The target is a DUF86 domain-containing protein: MYLDDILEAITKIQGYTEGMNMQSFSASSLVIDAVIRNIEVIGEAAKNLPEEIKEHHPEVPWSQIIGTRNKVVHQYFGVDLDIIWHTLQEELPIFYGQVKQIRSKFTG

The starting binder is a nanobody, numbered sequentially rather than by an antibody scheme: EVQLVESGGGLVQAGESLRLSCAASGSTAYIHEWGWYRQPPGKQREGVAAITRRGTTEYAESVKGRFAISKANAKNTVYLQMNSLRPEDTAVYYCKVKGLWQEYWGQGTQVTVSS

Folding the sequences together gives this model.
Amino acid sequence: MYLDDILEAITKIQGYTEGMNMQSFSASSLVIDAVIRNIEVIGEAAKNLPEEIKEHHPEVPWSQIIGTRNKVVHQYFGVDLDIIWHTLQEELPIFYGQVKQIRSKFTG
Amino acid sequence: EVQLVESGGGLVQAGESLRLSCAASGSTAYIHEWGWYRQPPGKQREGVAAITRRGTTEYAESVKGRFAISKANAKNTVYLQMNSLRPEDTAVYYCKVKGLWQEYWGQGTQVTVSS
Repeated sequence: MYLDDILEAITKIQGYTEGMNMQSFSASSLVIDAVIRNIEVIGEAAKNLPEEIKEHHPEVPWSQIIGTRNKVVHQYFGVDLDIIWHTLQEELPIFYGQVKQIRSKFTG
Repeated sequence: EVQLVESGGGLVQAGESLRLSCAASGSTAYIHEWGWYRQPPGKQREGVAAITRRGTTEYAESVKGRFAISKANAKNTVYLQMNSLRPEDTAVYYCKVKGLWQEYWGQGTQVTVSS
């Protein structure tokens, strides 16, 4: 289930960044690469969600989340590591809660 | 979370100026775009001006040359200088900020321009 893939990827990101700050995150190319890969997993899983799920939950920024991998990995439009870091701290937990609520509607 | 407080609205006569302020509180380090939107009476909300973290500005055609958006990073505040105001500028003006995924809106401030 693509919702479970999203939740798992978020959990991985949170685990990889546990106990870090902006400086330690910026210094760890291994963690950065792992985070970016899981952002890509999230975007792909969100892209593959049935349209009716996404239409029923317009409070979730689906198009922005799906498009994040292009912003992060595209050299021409690169995103600063500090913006990625603060997104993980401030926006990722909101999205996790939203997906968790949506997932609960499909008990199984 | 980000909380936004707009101020500076009011009643003015055509041709006069107003300066709107939008003060942000909470965690703002992830914000990369600030904007002003307005909702005229009985119409849909429309974009007015935006400024990016890098300082790039954009304006609606109807306000170019009359309105100027600016940002005071040290105060976490964005401004909209509105000059040569017209009755058609009458609206509730909203501040909006964008993170990478989420956007946040203020409650709005009324601007009324009498002829």

The site is mostly helical, with hydrophobic target residues such as Ile65, Leu92 and Phe95 beside the acidic Glu91. The nanobody's CDR3 loop lies on this patch, CDR1 rests against the target's His86 and Glu90, and Arg53 in CDR2 forms a salt bridge with the target's Asp82. All structures and binding outcomes here come from computation, not from experiment. Each round mutates the reference, meaning the best design so far.

What does L100P do in CDR3? Leu100 touches the target's Thr68 and Thr87, and its backbone hydrogen-bonds to Glu91. Predicted binding is reduced, and no reliable pose emerges. Proline has no backbone NH and restricts the loop's shape, either of which could disrupt that bond.

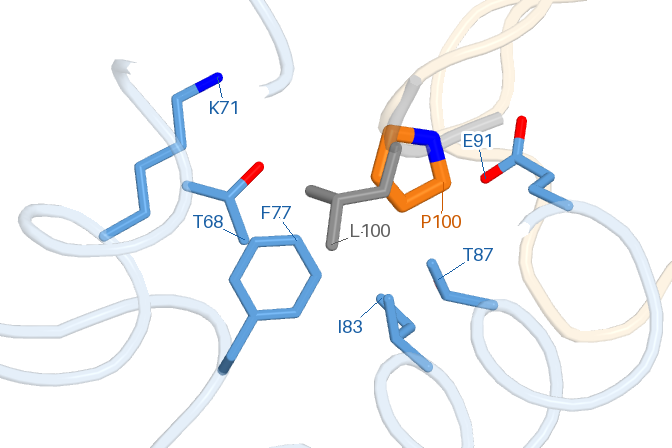
L100P beside target Thr68, Thr87 and Glu91, with the old side chain gray, the new one orange and target residues blue. Here and below, any dashes link polar atoms that lie close in one sampled model; the text counts only contacts that most of the models share.

How does W101F fare next door? Trp101 sits among the target's Gln64, Ile65, Thr87, Glu91, Leu92 and Phe95 and hydrogen-bonds to Thr68. Predicted binding is improved, making this the reference. Phenylalanine gives up the target's Gln64 and Thr68 but reaches Ile42, while neighboring CDR3 residues take up Gln64. The smaller ring probably fits this hydrophobic pocket more comfortably.

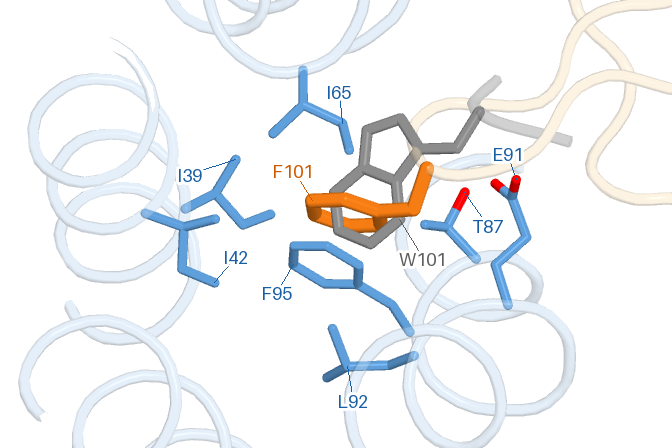
W101F among target Ile42, Ile65, Leu92 and Phe95.

What about Q102V? Gln102 lies against the target's Glu91 and Ile94, hydrogen-bonds to Gln98, and makes backbone bonds to Gln64 and Glu91. Predicted binding is essentially unchanged, so the reference stays. Valine keeps the packing and the bond to Glu91, suggesting that the lost bonds are dispensable.

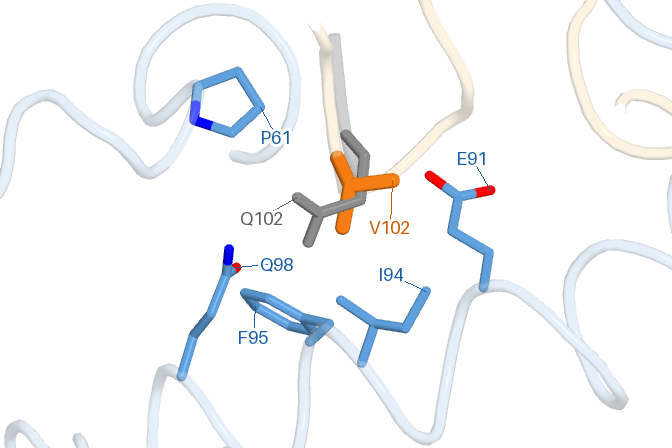
Q102V near target Glu91, Ile94 and Gln98.

What happens with G99N? Gly99 hydrogen-bonds through its backbone to the target's Gln64. The variant scores far below the reference and cannot be placed with confidence. The loop may need glycine's flexibility here, or may lack room for a side chain.

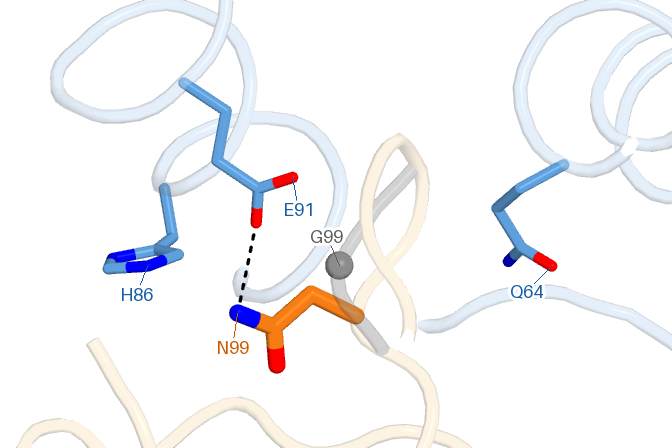
G99N with target Gln64, His86 and Glu91.

How does the pocket respond to F101N? Phe101 nestles against the target's Ile42, Ile65, Leu92 and Phe95. The design is predicted to bind far worse, with no dependable pose. A small polar amide is probably a poor substitute for a ring among these oily side chains.

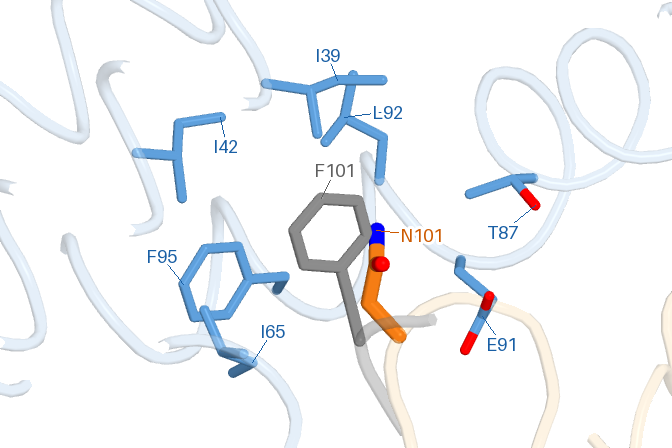
F101N, overlaid on the reference pose, among target Ile42, Ile65, Leu92 and Phe95.

What comes of E103Q? Glu103 rests on the target's Pro61. Predicted binding is improved, and this becomes the reference. Glutamine touches the same proline, and the binder's Gln102 loses its backbone bond to the target's Gln64, so the contacts do not explain the gain. Removing a negative charge near an acidic surface may help.

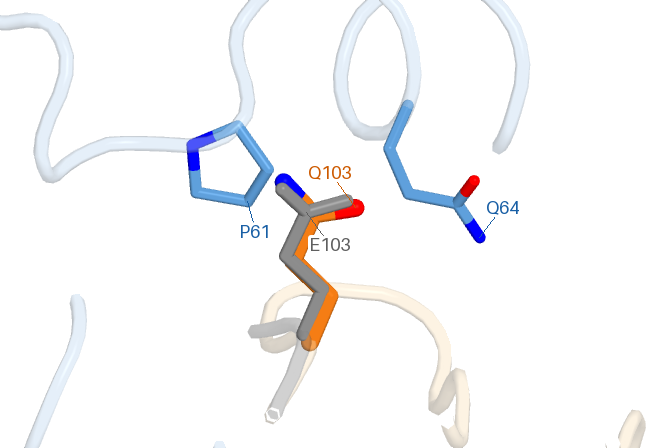
E103Q beside target Pro61 and Gln64.

What do L100D, F101M and Q103D do together? Leu100 touches the target's Thr68 and Thr87, Phe101 fills the pocket, now including Ile39, and Gln103 lies on Pro61. Predicted binding is sharply reduced, and the pose is uncertain. Added acids near the target's Glu91 and the missing ring are both plausible causes, but this round cannot separate them.

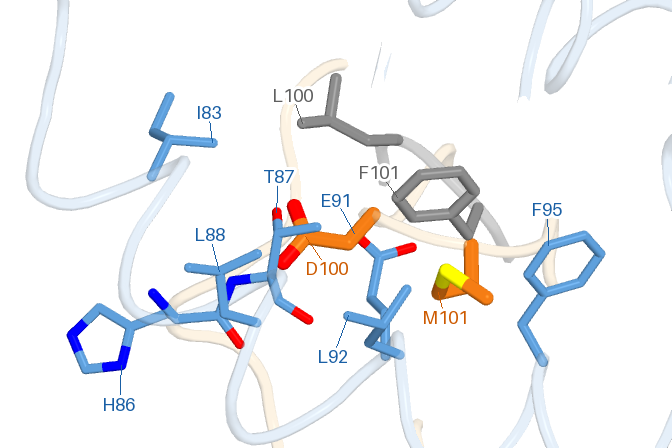
F101M and L100D, overlaid on the reference pose, near target Thr87, Glu91, Leu92 and Phe95.

And the combination of Y30S, H32L and Q102M? In CDR1, Tyr30 covers the target's His86, Glu90 and Glu91, while His32 only grazes Gln64 and Ile83. In CDR3, Gln102 meets the target's Glu91, Ile94 and Gln98. The variant scores level with the reference and is not kept. Ser30 hydrogen-bonds to the target's Glu91, Leu32 finds Tyr76, and Met102 trades the Gln98 bond for packing. Each may be neutral, or their effects may cancel.

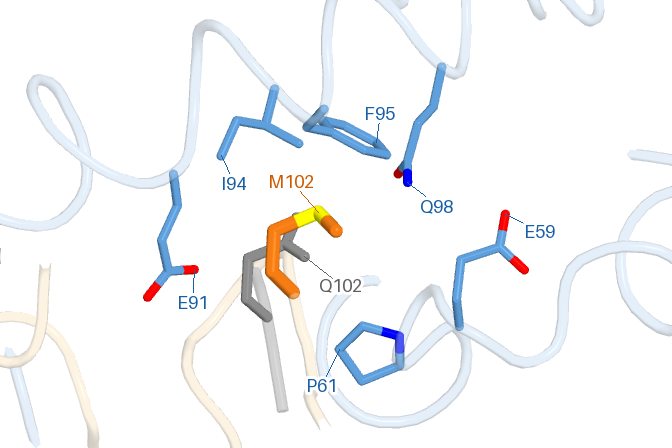
Q102M near target Glu91, Ile94 and Gln98.

What difference does the hydroxyl of F101Y make? Phe101 reaches the target's Ile39 and Ile42 in the pocket. The variant is predicted to bind worse. Tyrosine keeps the other contacts but loses Ile39, and its hydroxyl finds no hydrogen-bond partner, which may be a cost in this version of the loop.

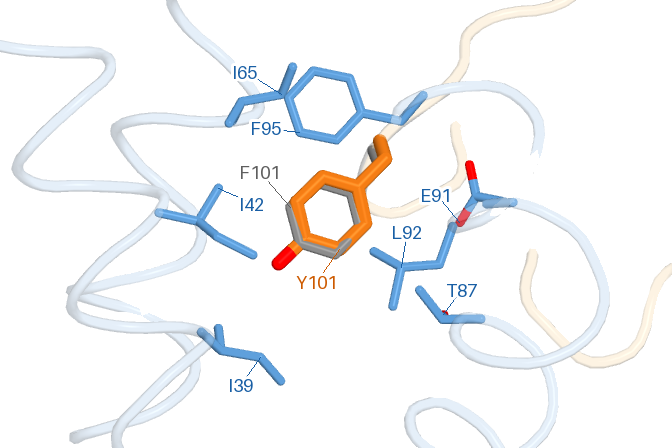
F101Y among target Ile39, Ile42, Leu92 and Phe95.

What follows from L100S? Leu100 leans on the target's Thr68 and Thr87. Predicted binding is about the same, and leucine stays. Serine loses that packing, but its backbone holds on to the target's Glu91 and adds a bond to Thr68. The main chain seems to matter more here than the side chain.

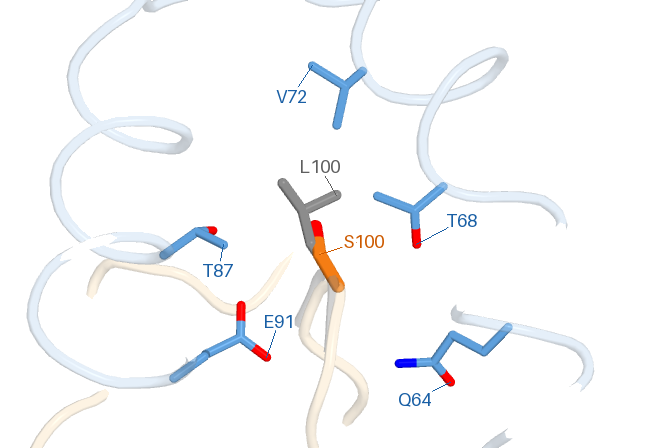
L100S near target Thr68, Thr87 and Glu91.

How does L100F compare, replacing the same leucine on those target threonines? It too scores alongside the reference and is set aside. The ring reaches the target's Ile39, Tyr76 and Phe77 while the backbone still bonds to Glu91. Additional contacts evidently need not improve the prediction.

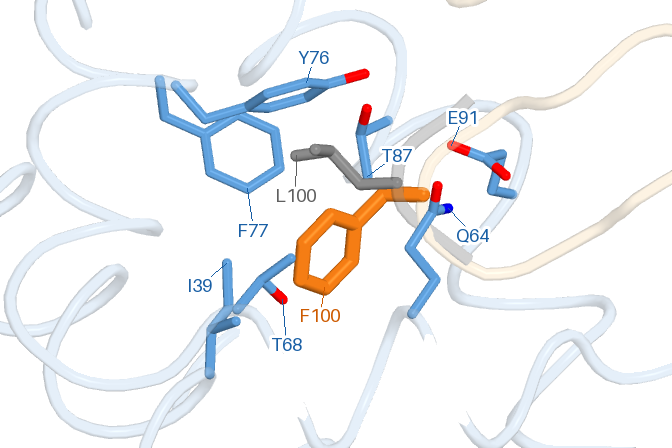
L100F among target Ile39, Thr68, Tyr76 and Phe77.

Where does F101Q land? Phe101 is still surrounded by the target's isoleucines, Leu92 and Phe95. The variant falls far below the reference, without a trustworthy pose. Glutamine is longer than asparagine, but it presumably has the same trouble burying a polar amide.

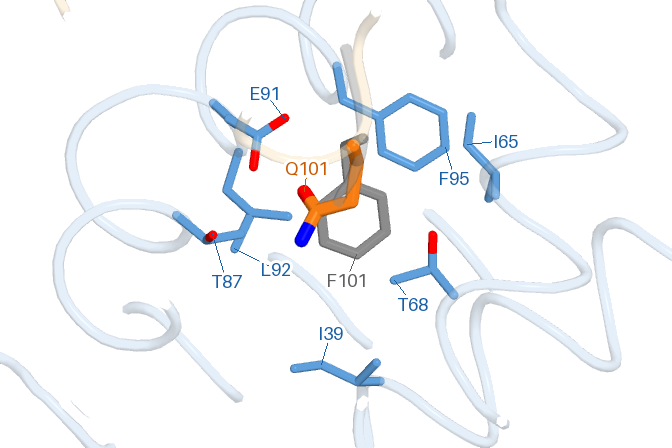
F101Q, overlaid on the reference pose, among target Ile39, Ile65, Leu92 and Phe95.

What do H32I, F101Y and Q102L give as a set? His32 skims the target's Gln64 and Ile83, Phe101 occupies the pocket, and Gln102 touches Glu91, Ile94 and Gln98. The design is predicted to bind better, and all three mutations enter the reference. Ile32 settles on the target's Ile83, Tyr101 again misses Ile39, and Leu102 loses Gln98 but gains Phe95. Since F101Y alone was unfavorable, the new hydrophobic contacts may outweigh it or change how it fits. No single mutation can take the credit.

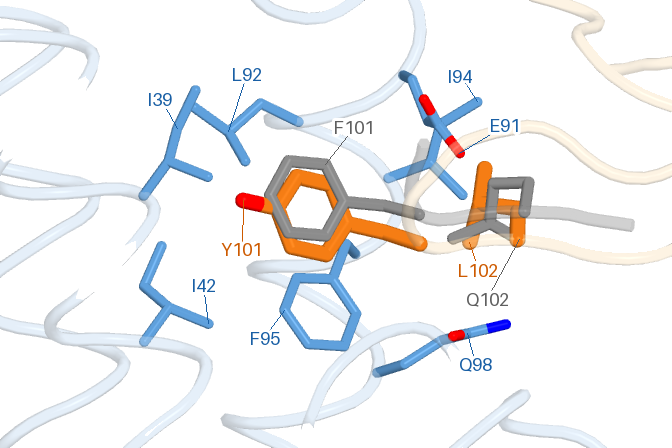
F101Y and Q102L near target Ile42, Leu92, Ile94 and Phe95.

What is the effect of Y101P? Tyr101 fills the pocket and hydrogen-bonds through its backbone to the target's Glu91. Predicted binding is greatly reduced, and no convincing pose is found. Proline removes both the aromatic ring and the backbone NH, and both probably matter.

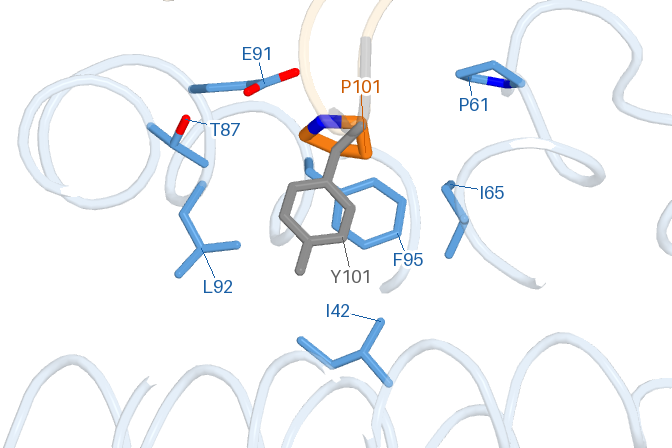
Y101P, overlaid on the reference pose, near target Ile65, Glu91, Leu92 and Phe95.

How about L102V? Leu102 lies across the target's Glu91, Ile94 and Phe95. The variant scores below the reference. Valine touches the same residues, so the contacts offer no clear explanation, though leucine's longer reach may cover them more fully. That would fit valine having been no better than glutamine earlier.

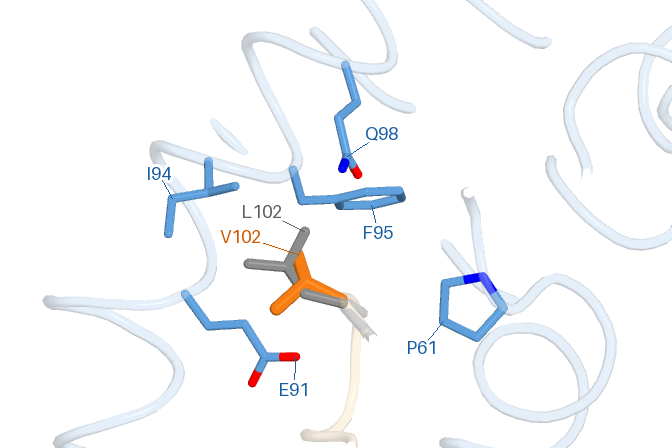
L102V beside target Glu91, Ile94 and Phe95.

What does the isomer swap I32L do? Ile32 rests against the target's Ile83. Predicted binding is effectively unchanged, and isoleucine is retained. Leucine makes the same contact, although the binder's Arg53 loses its salt bridge to the target's Asp82. Either aliphatic shape appears to serve.

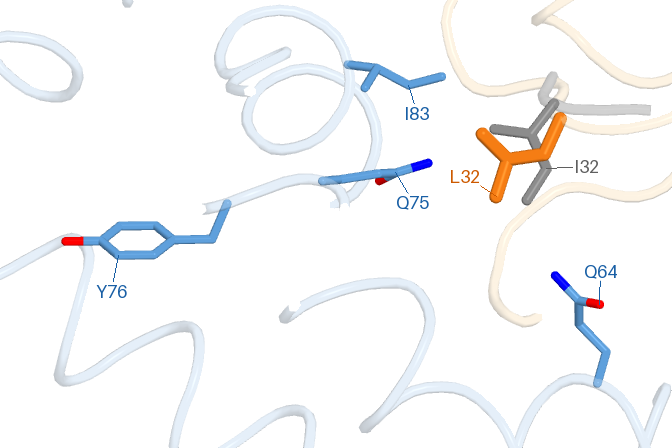
I32L with target Gln64, Tyr76 and Ile83.

What happens when I32Y, L100I and Y101W arrive together? Ile32 touches the target's Ile83, Leu100 meets Thr68, Phe77 and Thr87, and Tyr101 reaches Ile42. The design is predicted to bind far worse. Tyr32 leaves the target's Ile83 to hydrogen-bond with Lys71, Ile100 exchanges Phe77 for Ile83, and Trp101 regains Thr68 but misses Ile42. The binder's Leu102 also loses the target's Phe95, and Gln103 loses Pro58 and Pro61. The larger ring may displace the loop, consistent with W101F, but the mutations share the blame.

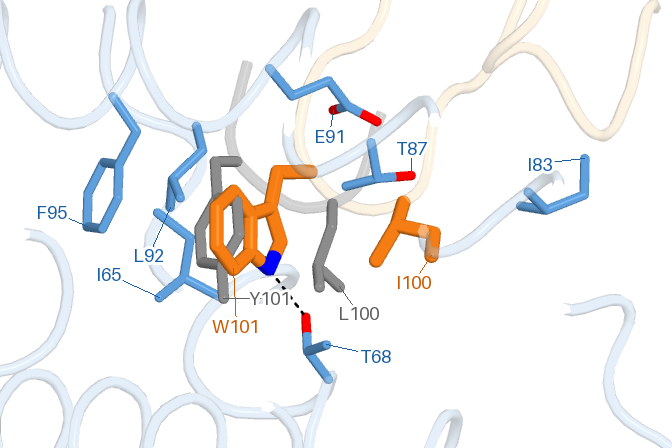
Y101W and L100I near target Ile65, Thr68, Ile83 and Phe95.

The best design overall carries H32I, W101Y, Q102L and E103Q, has a confidently modelled interface, and is predicted to bind far better than the start: EVQLVESGGGLVQAGESLRLSCAASGSTAYIIEWGWYRQPPGKQREGVAAITRRGTTEYAESVKGRFAISKANAKNTVYLQMNSLRPEDTAVYYCKVKGLYLQYWGQGTQVTVSS

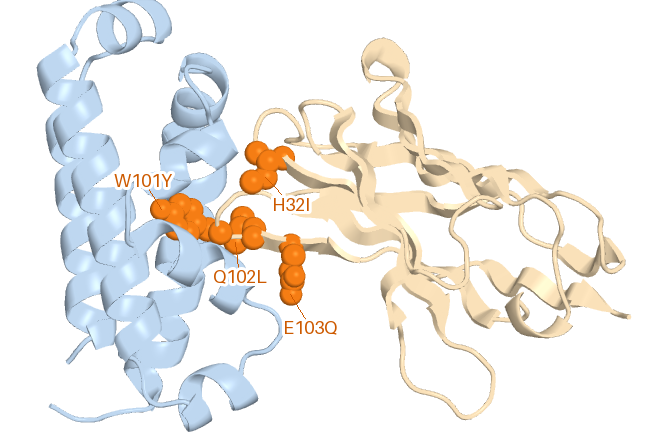
The final complex, with the target pale blue, the binder pale orange and side chains that differ from the start as orange spheres.

So what does this target want? Above all, the predictions favor an aromatic ring at binder position 101, in the pocket lined by the target's Ile42, Ile65, Leu92 and Phe95. Phenylalanine leads in direct comparisons, while tyrosine works alongside Ile32 and Leu102. They also favor a CDR3 backbone that can hydrogen-bond to the target's Glu91 from positions 100 to 102, with glycine at 99 and considerable freedom in the side chain at 100.

Around that core, the favored binder has leucine at 102 over the target's Ile94 and Phe95, an aliphatic residue at 32 against Ile83, and neutral glutamine at 103 by Pro61. The predictions argue against proline at 100 or 101, asparagine at 99, polar amides or tryptophan in the pocket and, more tentatively, added negative charge in CDR3.